The site on this anti-sigma factor antagonist from Streptosporangiaceae posed a mixed chemical problem. A helix and a strand presented nonpolar side chains among charged ones, so a binder had to cover a greasy surface while accommodating the charges beside it.

Target sequence: MDEFTVDLDRHGDIVVIRLHGELDLRTAPTLRDCLAVALSQLDAPIVVVDASRLTFCDSSGVSVLLSGYGLAKAAGGHLALSCVGGRLTRVLEVTGLISHFQIFPTTHEALAELR

Starting nanobody (VHH): EVQLLESGGGLVQPGGSLRLSCAASGRIGSYYSMAWFRQAPGKERELVSEIGVLGDINYADSVKGRFTISRDNSKNTLYLQMNSLKPEDTAVYYCNAGMFVGTRWRQYWGQGTLVTVSS

The predicted pose of the binder on its target:
């Protein structure tokens, strides 16, 4: 079974979280913890979740992203997605959450816009 | 580097109790999670309980009401109090810690401690 991994990088006042592997019920707790750390890095944190290496995502994964979005907004910040592939797009569409998130084609574009 | 050492396993009859301990040593950052997992023969490793980065506590449905996770920060030790043990709780129990090392989220595992529940 492929390992789910997360990288966290700071780009100025924006924190980028890069996802690798499969995000499902088993791995969602890991992402929740990683998002908690990302949201603790700055006052009014802006987080970009880069999904370029995400190979699978289900409703458990989307639920964690939604919770992270809520926590970011409560702290006066924001959470956006980048590099959203077809599987994550489909789950967001089925759950009615596609318009809930600000989605960028690339992380570069997200960083340029959210500065 | 983080090292985790479990203790407290053993043989116990159904309905009995055990307390597992996990001593953590090494470089432990400000933001980390700790958890207990278990693995029965022929099964995949499963989460039993965790204390998340924000201090939130979660339990697997199969152990709720019977198991209690806690942490003593002064000793860097994680505990699992296991009451009302059942034969299906038989497994090797592993301590787990998660934290960022550099940019990468890393997980650390203990060697495990065996819990056997049988009449």
């Amino acid at each position: 079974m492929d390992e789910f991994t997360v990288d966290l990088d700071r780009h100025g006042d924006i924190v980028v979280i890069r996802l690798h592997g499969e995000l499902d019920l088993r791995t969602a707790p890991t992402l929740r913890d990683c998002l908690a750390v990302a949201l603790s890095q700055l006052d009014a944190p802006i987080v970009v979740v880069d999904a370029s290496r995400l190979t699978f995502c289900d409703s458990s994964g989307v639920s964690v992203l939604l919770s992270g979005y809520g926590l970011a907004k409560a702290a006066g910040g924001h959470l956006a997605l980048s590099c959203v592939g077809g599987r994550l797009t489909r789950v967001l569409e089925v759950t009615g959450l596609i318009s809930h998130f600000q989605i960028f084609p690339t992380t570069h574009e997200a960083l340029a816009e959210l500065r | 580097e983080v090292q985790l050492l479990e203790s407290g396993g053993g043989l116990v009859q159904p309905g009995g109790s055990l307390r597992l301990s996990c001593a953590a040593s090494g470089r432990i950052g400000s933001y980390y999670s700790m958890a207990w997992f278990r693995q029965a023969p022929g099964k995949e490793r499963e989460l039993v309980s965790e204390i998340g980065v924000l201090g939130d506590i979660n339990y697997a449905d199969s152990v709720k009401g019977r198991f209690t996770i806690s942490r003593d920060n002064s000793k860097n030790t994680l505990y699992l109090q296991m009451n009302s043990l059942k034969p299906e709780d038989t497994a090797v129990y592993y301590c787990n810690a998660g934290m960022f090392v550099g940019t990468r989220w890393r997980q650390y595992w203990g060697q495990g401690t065996l819990v056997t529940v049988s009449s």

All structures and binding effects here were computed rather than measured, and could be mistaken. Numbering is sequential along each chain and follows no antibody scheme.

In the starting model, the binder's CDR3 made backbone hydrogen bonds to the target strand at Val6 and Leu8 and also reached the helix. CDR1 and CDR2 lay along that helix, between target Arg32 and Ser40.

## Variant 1

F100L and T103Y altered CDR3. Binder Phe100 had rested against target Val6, Leu8, Cys34 and Val37, while Thr103 paired its backbone with target Leu8 and touched Asp9. Predicted binding dropped sharply relative to the starting design. No reliable complex emerged. Leucine may have underfilled the nonpolar patch, but its effect could not be separated from the tyrosine's.

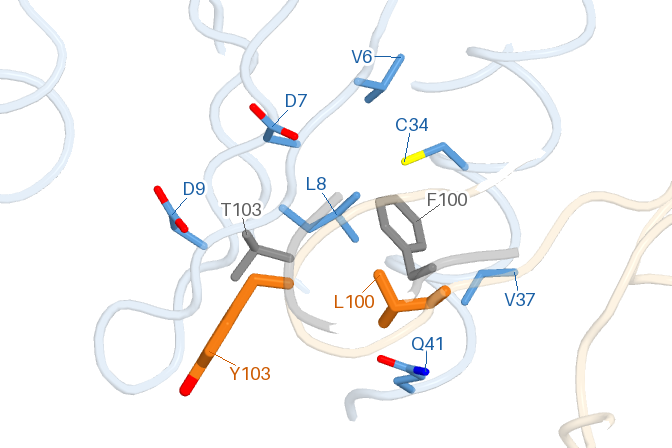
F100L and T103Y, with old side chains gray, new ones orange and target residues, including Val6, Leu8, Asp9 and Val37, blue. Here and below, any dashes link polar atoms that lie close in one sampled model; the text goes by what most predictions agree on, which may be fewer bonds.

## Variant 2

E50F, L54I, D56G and R104H came together. Binder Glu50 and Asp56 had formed salt bridges with target Arg32, Leu54 had leaned on target Ala36, and Arg104 had grazed the strand. With these in place, modelled binding fell steeply. The binder could not be placed with confidence, plausibly because both acidic partners of the target arginine were gone.

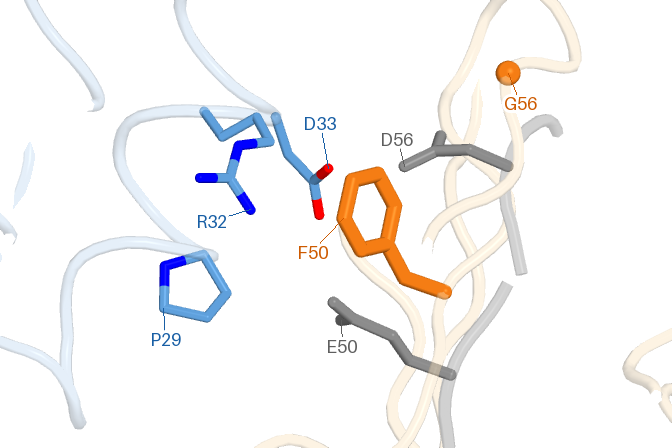
E50F and D56G near target Pro29, Arg32 and Asp33.

## Variant 3

D56Q neutralized one binder partner of target Arg32, and F100W enlarged the ring lying between target Leu8 and Val37. Expected affinity decreased greatly relative to the start. The binding geometry became uncertain. An indole may have been too bulky there, although the lost charge could also have mattered.

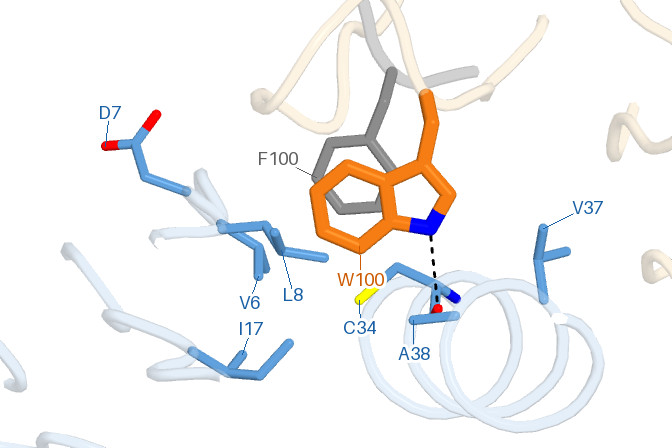
F100W among target Val6, Leu8, Ile17, Cys34 and Val37.

## Variant 4

This variant combined Y31R, G52S, L54N and F100N. Binder Tyr31 had covered target Val37 and Ser40, Gly52 had brushed target Asp33, and Leu54 and Phe100 had met target Ala36 and the nonpolar patch, respectively. Binding dropped heavily in the prediction, with no convincing arrangement of the chains. Making three packing residues much more polar probably removed much of the gain from excluding water.

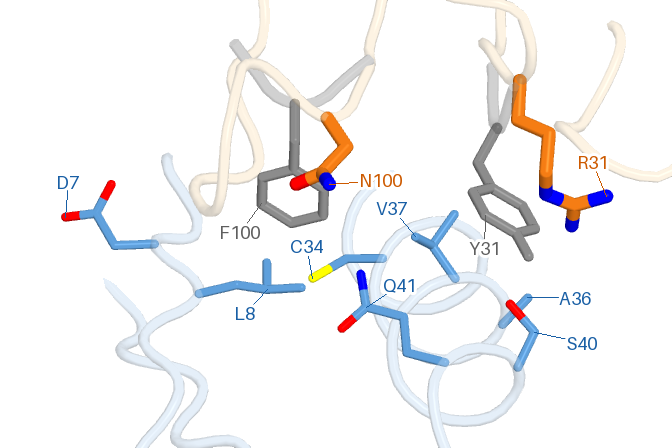
F100N and Y31R with target Leu8, Cys34, Val37 and Ser40.

## Variant 5

Y31D, E50L, L54M and R104S replaced the binder residues facing target Val37, Arg32, Ala36 and the strand, respectively. With all four present, computed binding fell far below that of the start. No dependable interface remained to inspect. Losing the Glu50 salt bridge and putting an acid beside a valine were both plausible costs.

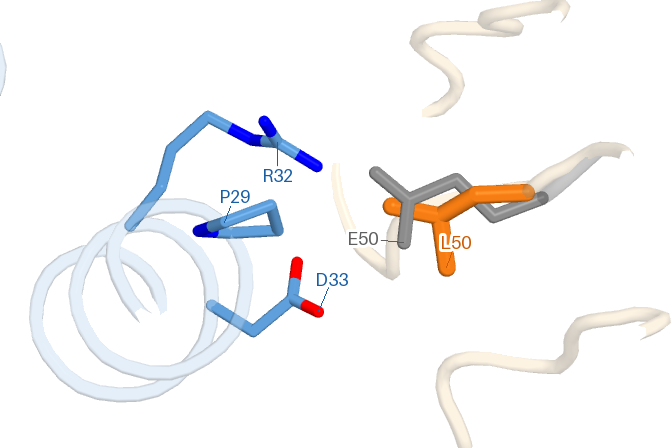
E50L, overlaid on the earlier design's pose, with target Pro29, Arg32 and Asp33.

## Variant 6

D56E lengthened a binder acid paired with target Arg32. W105F shrank a residue that had spanned target Val6, Thr30, Asp33 and Cys34, its backbone bonded to Val6. Predicted affinity decreased greatly.

Binder Phe105 kept those contacts and added target Val37, but Glu56 had no stable partner, and binder Ser33 and Val53 lost their hydrogen bonds to target Asp33. Binder Tyr31 traded target Val37 for Gln41, while Phe100 gained target Ala38. This suggested that the binder had shifted along the helix, perhaps to seat the smaller ring.

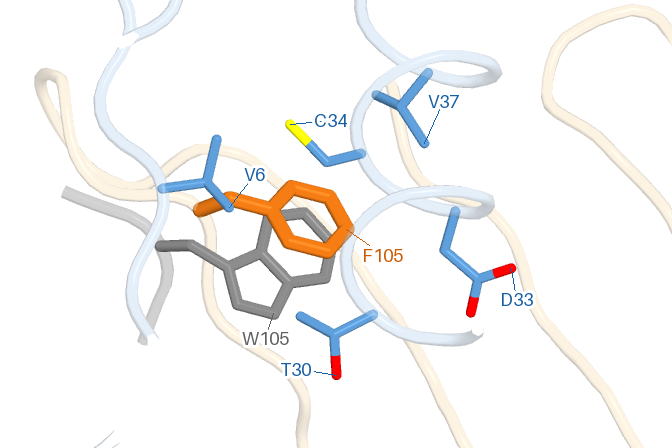
W105F against target Val6, Thr30, Asp33, Cys34 and Val37.

## Variant 7

Y31I, S33G, G52E and F100Y involved all three loops. Binder Tyr31 and Phe100 had shared target Val37, while Ser33 hydrogen-bonded to target Asp33 and Gly52 lay beside that acid. Modelled binding dropped steeply, and the complex was poorly defined. The new glutamate may have repelled target Asp33, and the added tyrosine hydroxyl may have suited the nonpolar patch badly.

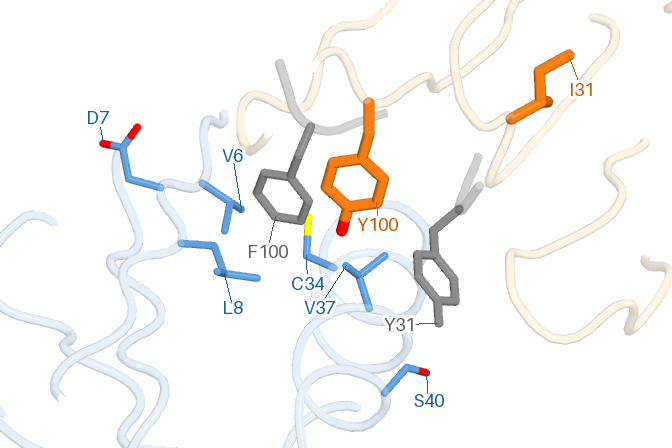
F100Y and Y31I, overlaid on the earlier pose, with target Val6, Leu8, Val37 and Ser40.

## Variant 8

V53W stood alone. Binder Val53 had nestled against target Asp33, Ala36 and Val37, with a backbone hydrogen bond to Asp33. With tryptophan in place, predicted binding fell sharply, and no trustworthy orientation was found. A backbone held that close to the helix probably left too little room for an indole.

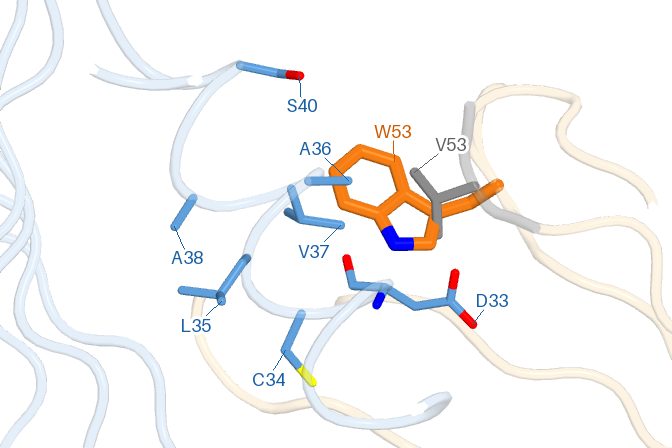
V53W, overlaid on the earlier pose, with target Asp33, Ala36, Val37 and Ser40.

## Variant 9

V53K put a charge at the same helix-facing position, and N58Y replaced a binder asparagine that had only skimmed target Arg32. Computed affinity decreased greatly relative to the start, still the best design so far. The binder's placement was unresolved. Like tryptophan, lysine may have overrun a space suited to valine, though the tyrosine could have contributed.

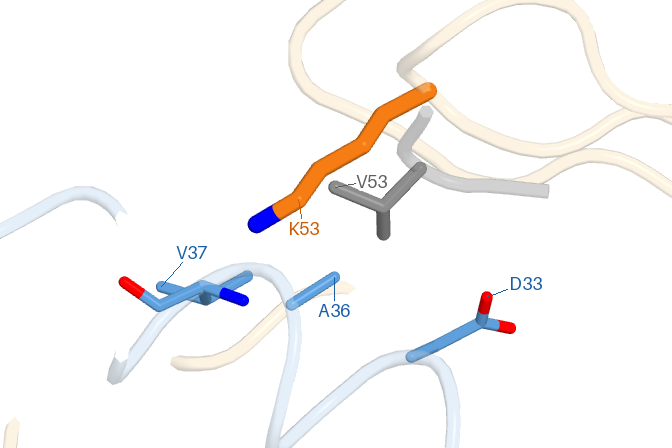
V53K, overlaid on the earlier pose, with target Asp33, Ala36 and Val37.

## Variant 10

G29P replaced a CDR1 glycine with no lasting target contact, and Q107K a CDR3 glutamine hydrogen-bonded to target Thr30. Binding rose in the model, and both replacements were carried forward.

Binder Lys107 kept the hydrogen bond and also packed against target Thr30, while binder Glu50 no longer sat close to the like charge of target Asp33. Pro29 made no steady contact but may have stiffened its loop. Either replacement could have supplied the gain.

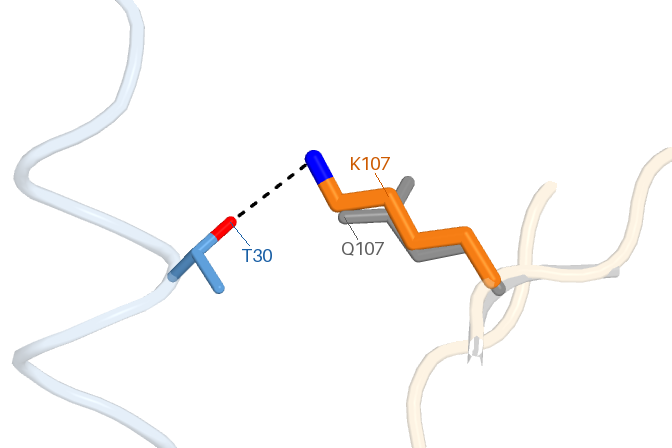
Q107K beside target Thr30.

## Variant 11

G52S and T103W were made on this new background. Binder Gly52 had lightly touched target Arg32 and Asp33, and Thr103 had held target Leu8 through packing and a backbone hydrogen bond. With the pair in place, expected binding fell far below the best design so far. No credible complex was obtained, so crowding at either the helix or the strand remained a guess.

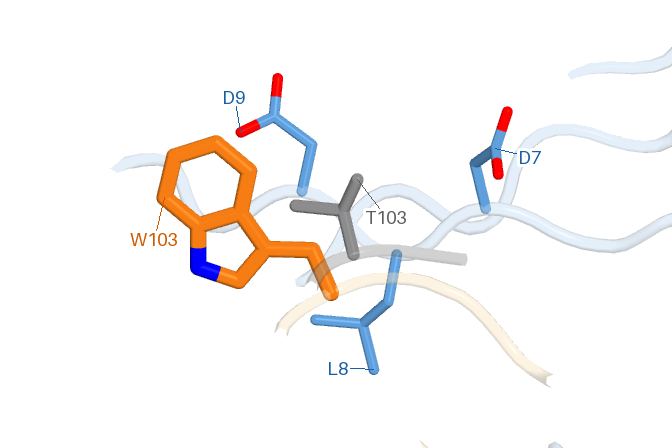
T103W with target Asp7, Leu8 and Asp9.

## Variant 12

L54G removed the binder side chain that had rested on target Ala36. Predicted affinity increased relative to the best design so far, and the replacement was kept. Gly54 scarcely reached the alanine, and no new contact explained the gain. Perhaps CDR2 settled more comfortably without the leucine.

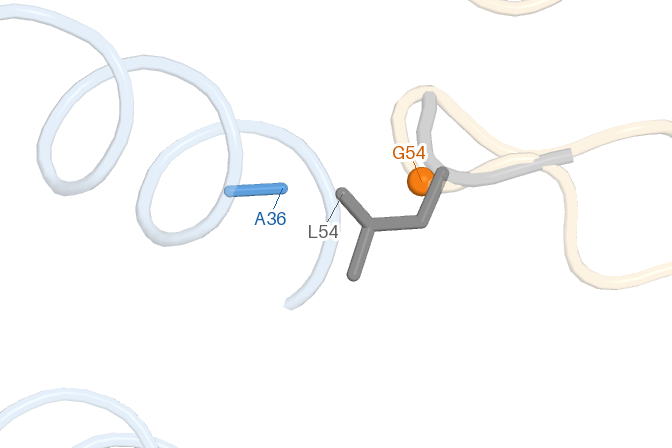
L54G beside target Ala36.

## Variant 13

S33A, G52A, G54A and D56E came next. Binder Ser33 had hydrogen-bonded to target Asp33. The other contacts had been faint: Gly52 with target Arg32 and Asp33, Gly54 with target Ala36, and Asp56, by now, with target Arg32. Modelled binding rose, and all four were carried forward.

The three alanines touched the helix only lightly, and Glu56 had no steady partner. Binder Arg104 gained packing against target Asp7, although Glu50 again approached target Asp33. Replacing two glycines with alanine may have steadied CDR2 at little cost in bulk, but the contacts offered no clear explanation.

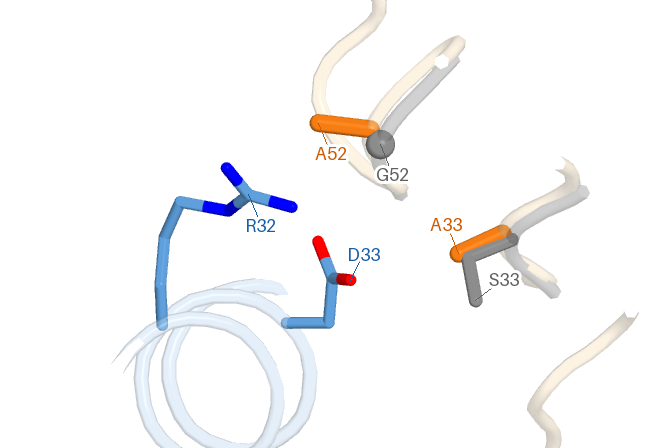
G52A and S33A with target Arg32 and Asp33.

## Variant 14

A33S restored serine where binder Ala33 had just grazed target Asp33. With serine in place, computed binding stayed about level, and alanine was retained. The hydrogen bond to the aspartate returned, so its benefit was probably offset by the cost of taking both polar groups out of water.

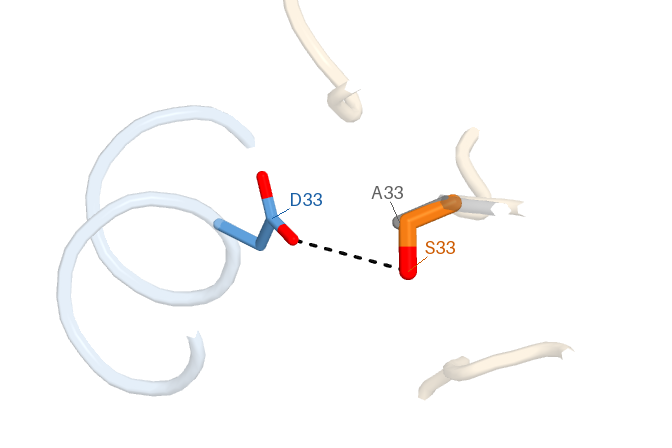
A33S beside target Asp33.

## Variant 15

F100H alone changed the binder ring that covered target Val6, Leu8, Cys34 and Val37. Predicted affinity decreased greatly relative to the best design so far, and the binder had no well-defined position. Histidine is aromatic but smaller and more polar, which suggested that this patch depended on a well-fitted hydrophobic ring.

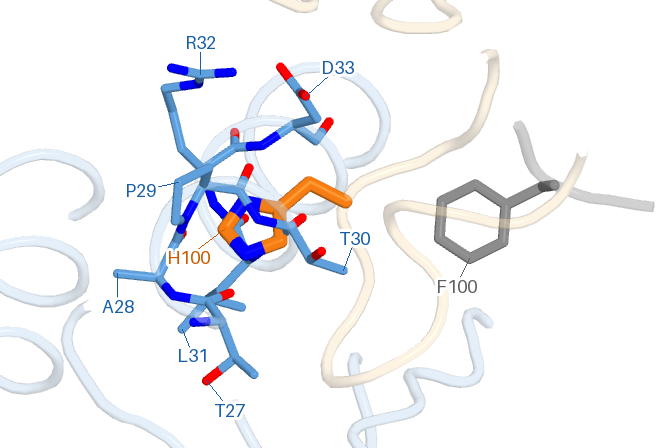
F100H, overlaid on the earlier pose, with target residues Thr27 through Asp33.

## Variant 16

A33S, A54L and E56D restored three starting residues, alongside K107H. Binder Ala33 and Ala54 had brushed target Asp33 and Ala36, Glu56 had been unengaged, and Lys107 had packed and hydrogen-bonded at target Thr30. Binding dropped in the prediction, and the variant was set aside.

Ser33 regained its hydrogen bond, Leu54 reached target Ala36 and Leu71, and Asp56 stayed unengaged. His107 kept the hydrogen bond but lost the packing. Binder Trp105 gained target Val37, whereas Tyr31 lost target Ser40 and Phe100 lost target Val6. The leucine may have displaced better contacts, consistent with L54G, though it was not isolated here.

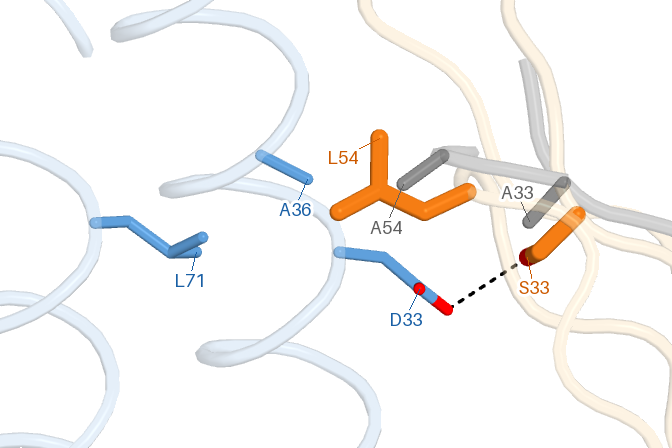
A54L and A33S with target Asp33, Ala36 and Leu71.

## What the predictions favored

The best design overall was variant 13, predicted to bind far better than the start, with a confidently modelled interface. Its net replacements were G29P, S33A, G52A, L54A, D56E and Q107K.

Final sequence: EVQLLESGGGLVQPGGSLRLSCAASGRIPSYYAMAWFRQAPGKERELVSEIAVAGEINYADSVKGRFTISRDNSKNTLYLQMNSLKPEDTAVYYCNAGMFVGTRWRKYWGQGTLVTVSS

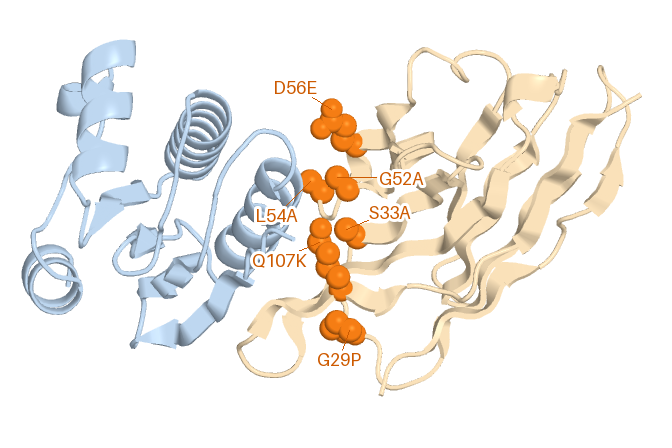
The final complex, with the target pale blue, the binder pale orange and side chains differing from the start as orange spheres.

The predictions favored a closely fitted hydrophobic core: binder Phe100 between strand and helix, Trp105 against target Thr30, Asp33 and Cys34, and compact Val53 on the helix. Single replacements supported Phe100 and Val53, whereas Trp105 was changed only in company. The backbones of binder Thr103 and Trp105 fastened CDR3 to the target strand.

Around that core, the favored design paired binder Glu50 with target Arg32, Arg104 with target Asp7, Lys107 with target Thr30 and Tyr31 with target Ser40. Small residues suited binder positions 52 and 54, alanine and serine served about equally at 33, and a salt bridge from 56 was dispensable.

The predictions argued against polarity or a change of size at binder position 100, and against bulk at 53 or 54. Less directly, since other replacements came along each time, they also disfavored losing the acid at 50, adding large aromatics at 103 and shrinking the ring at 105.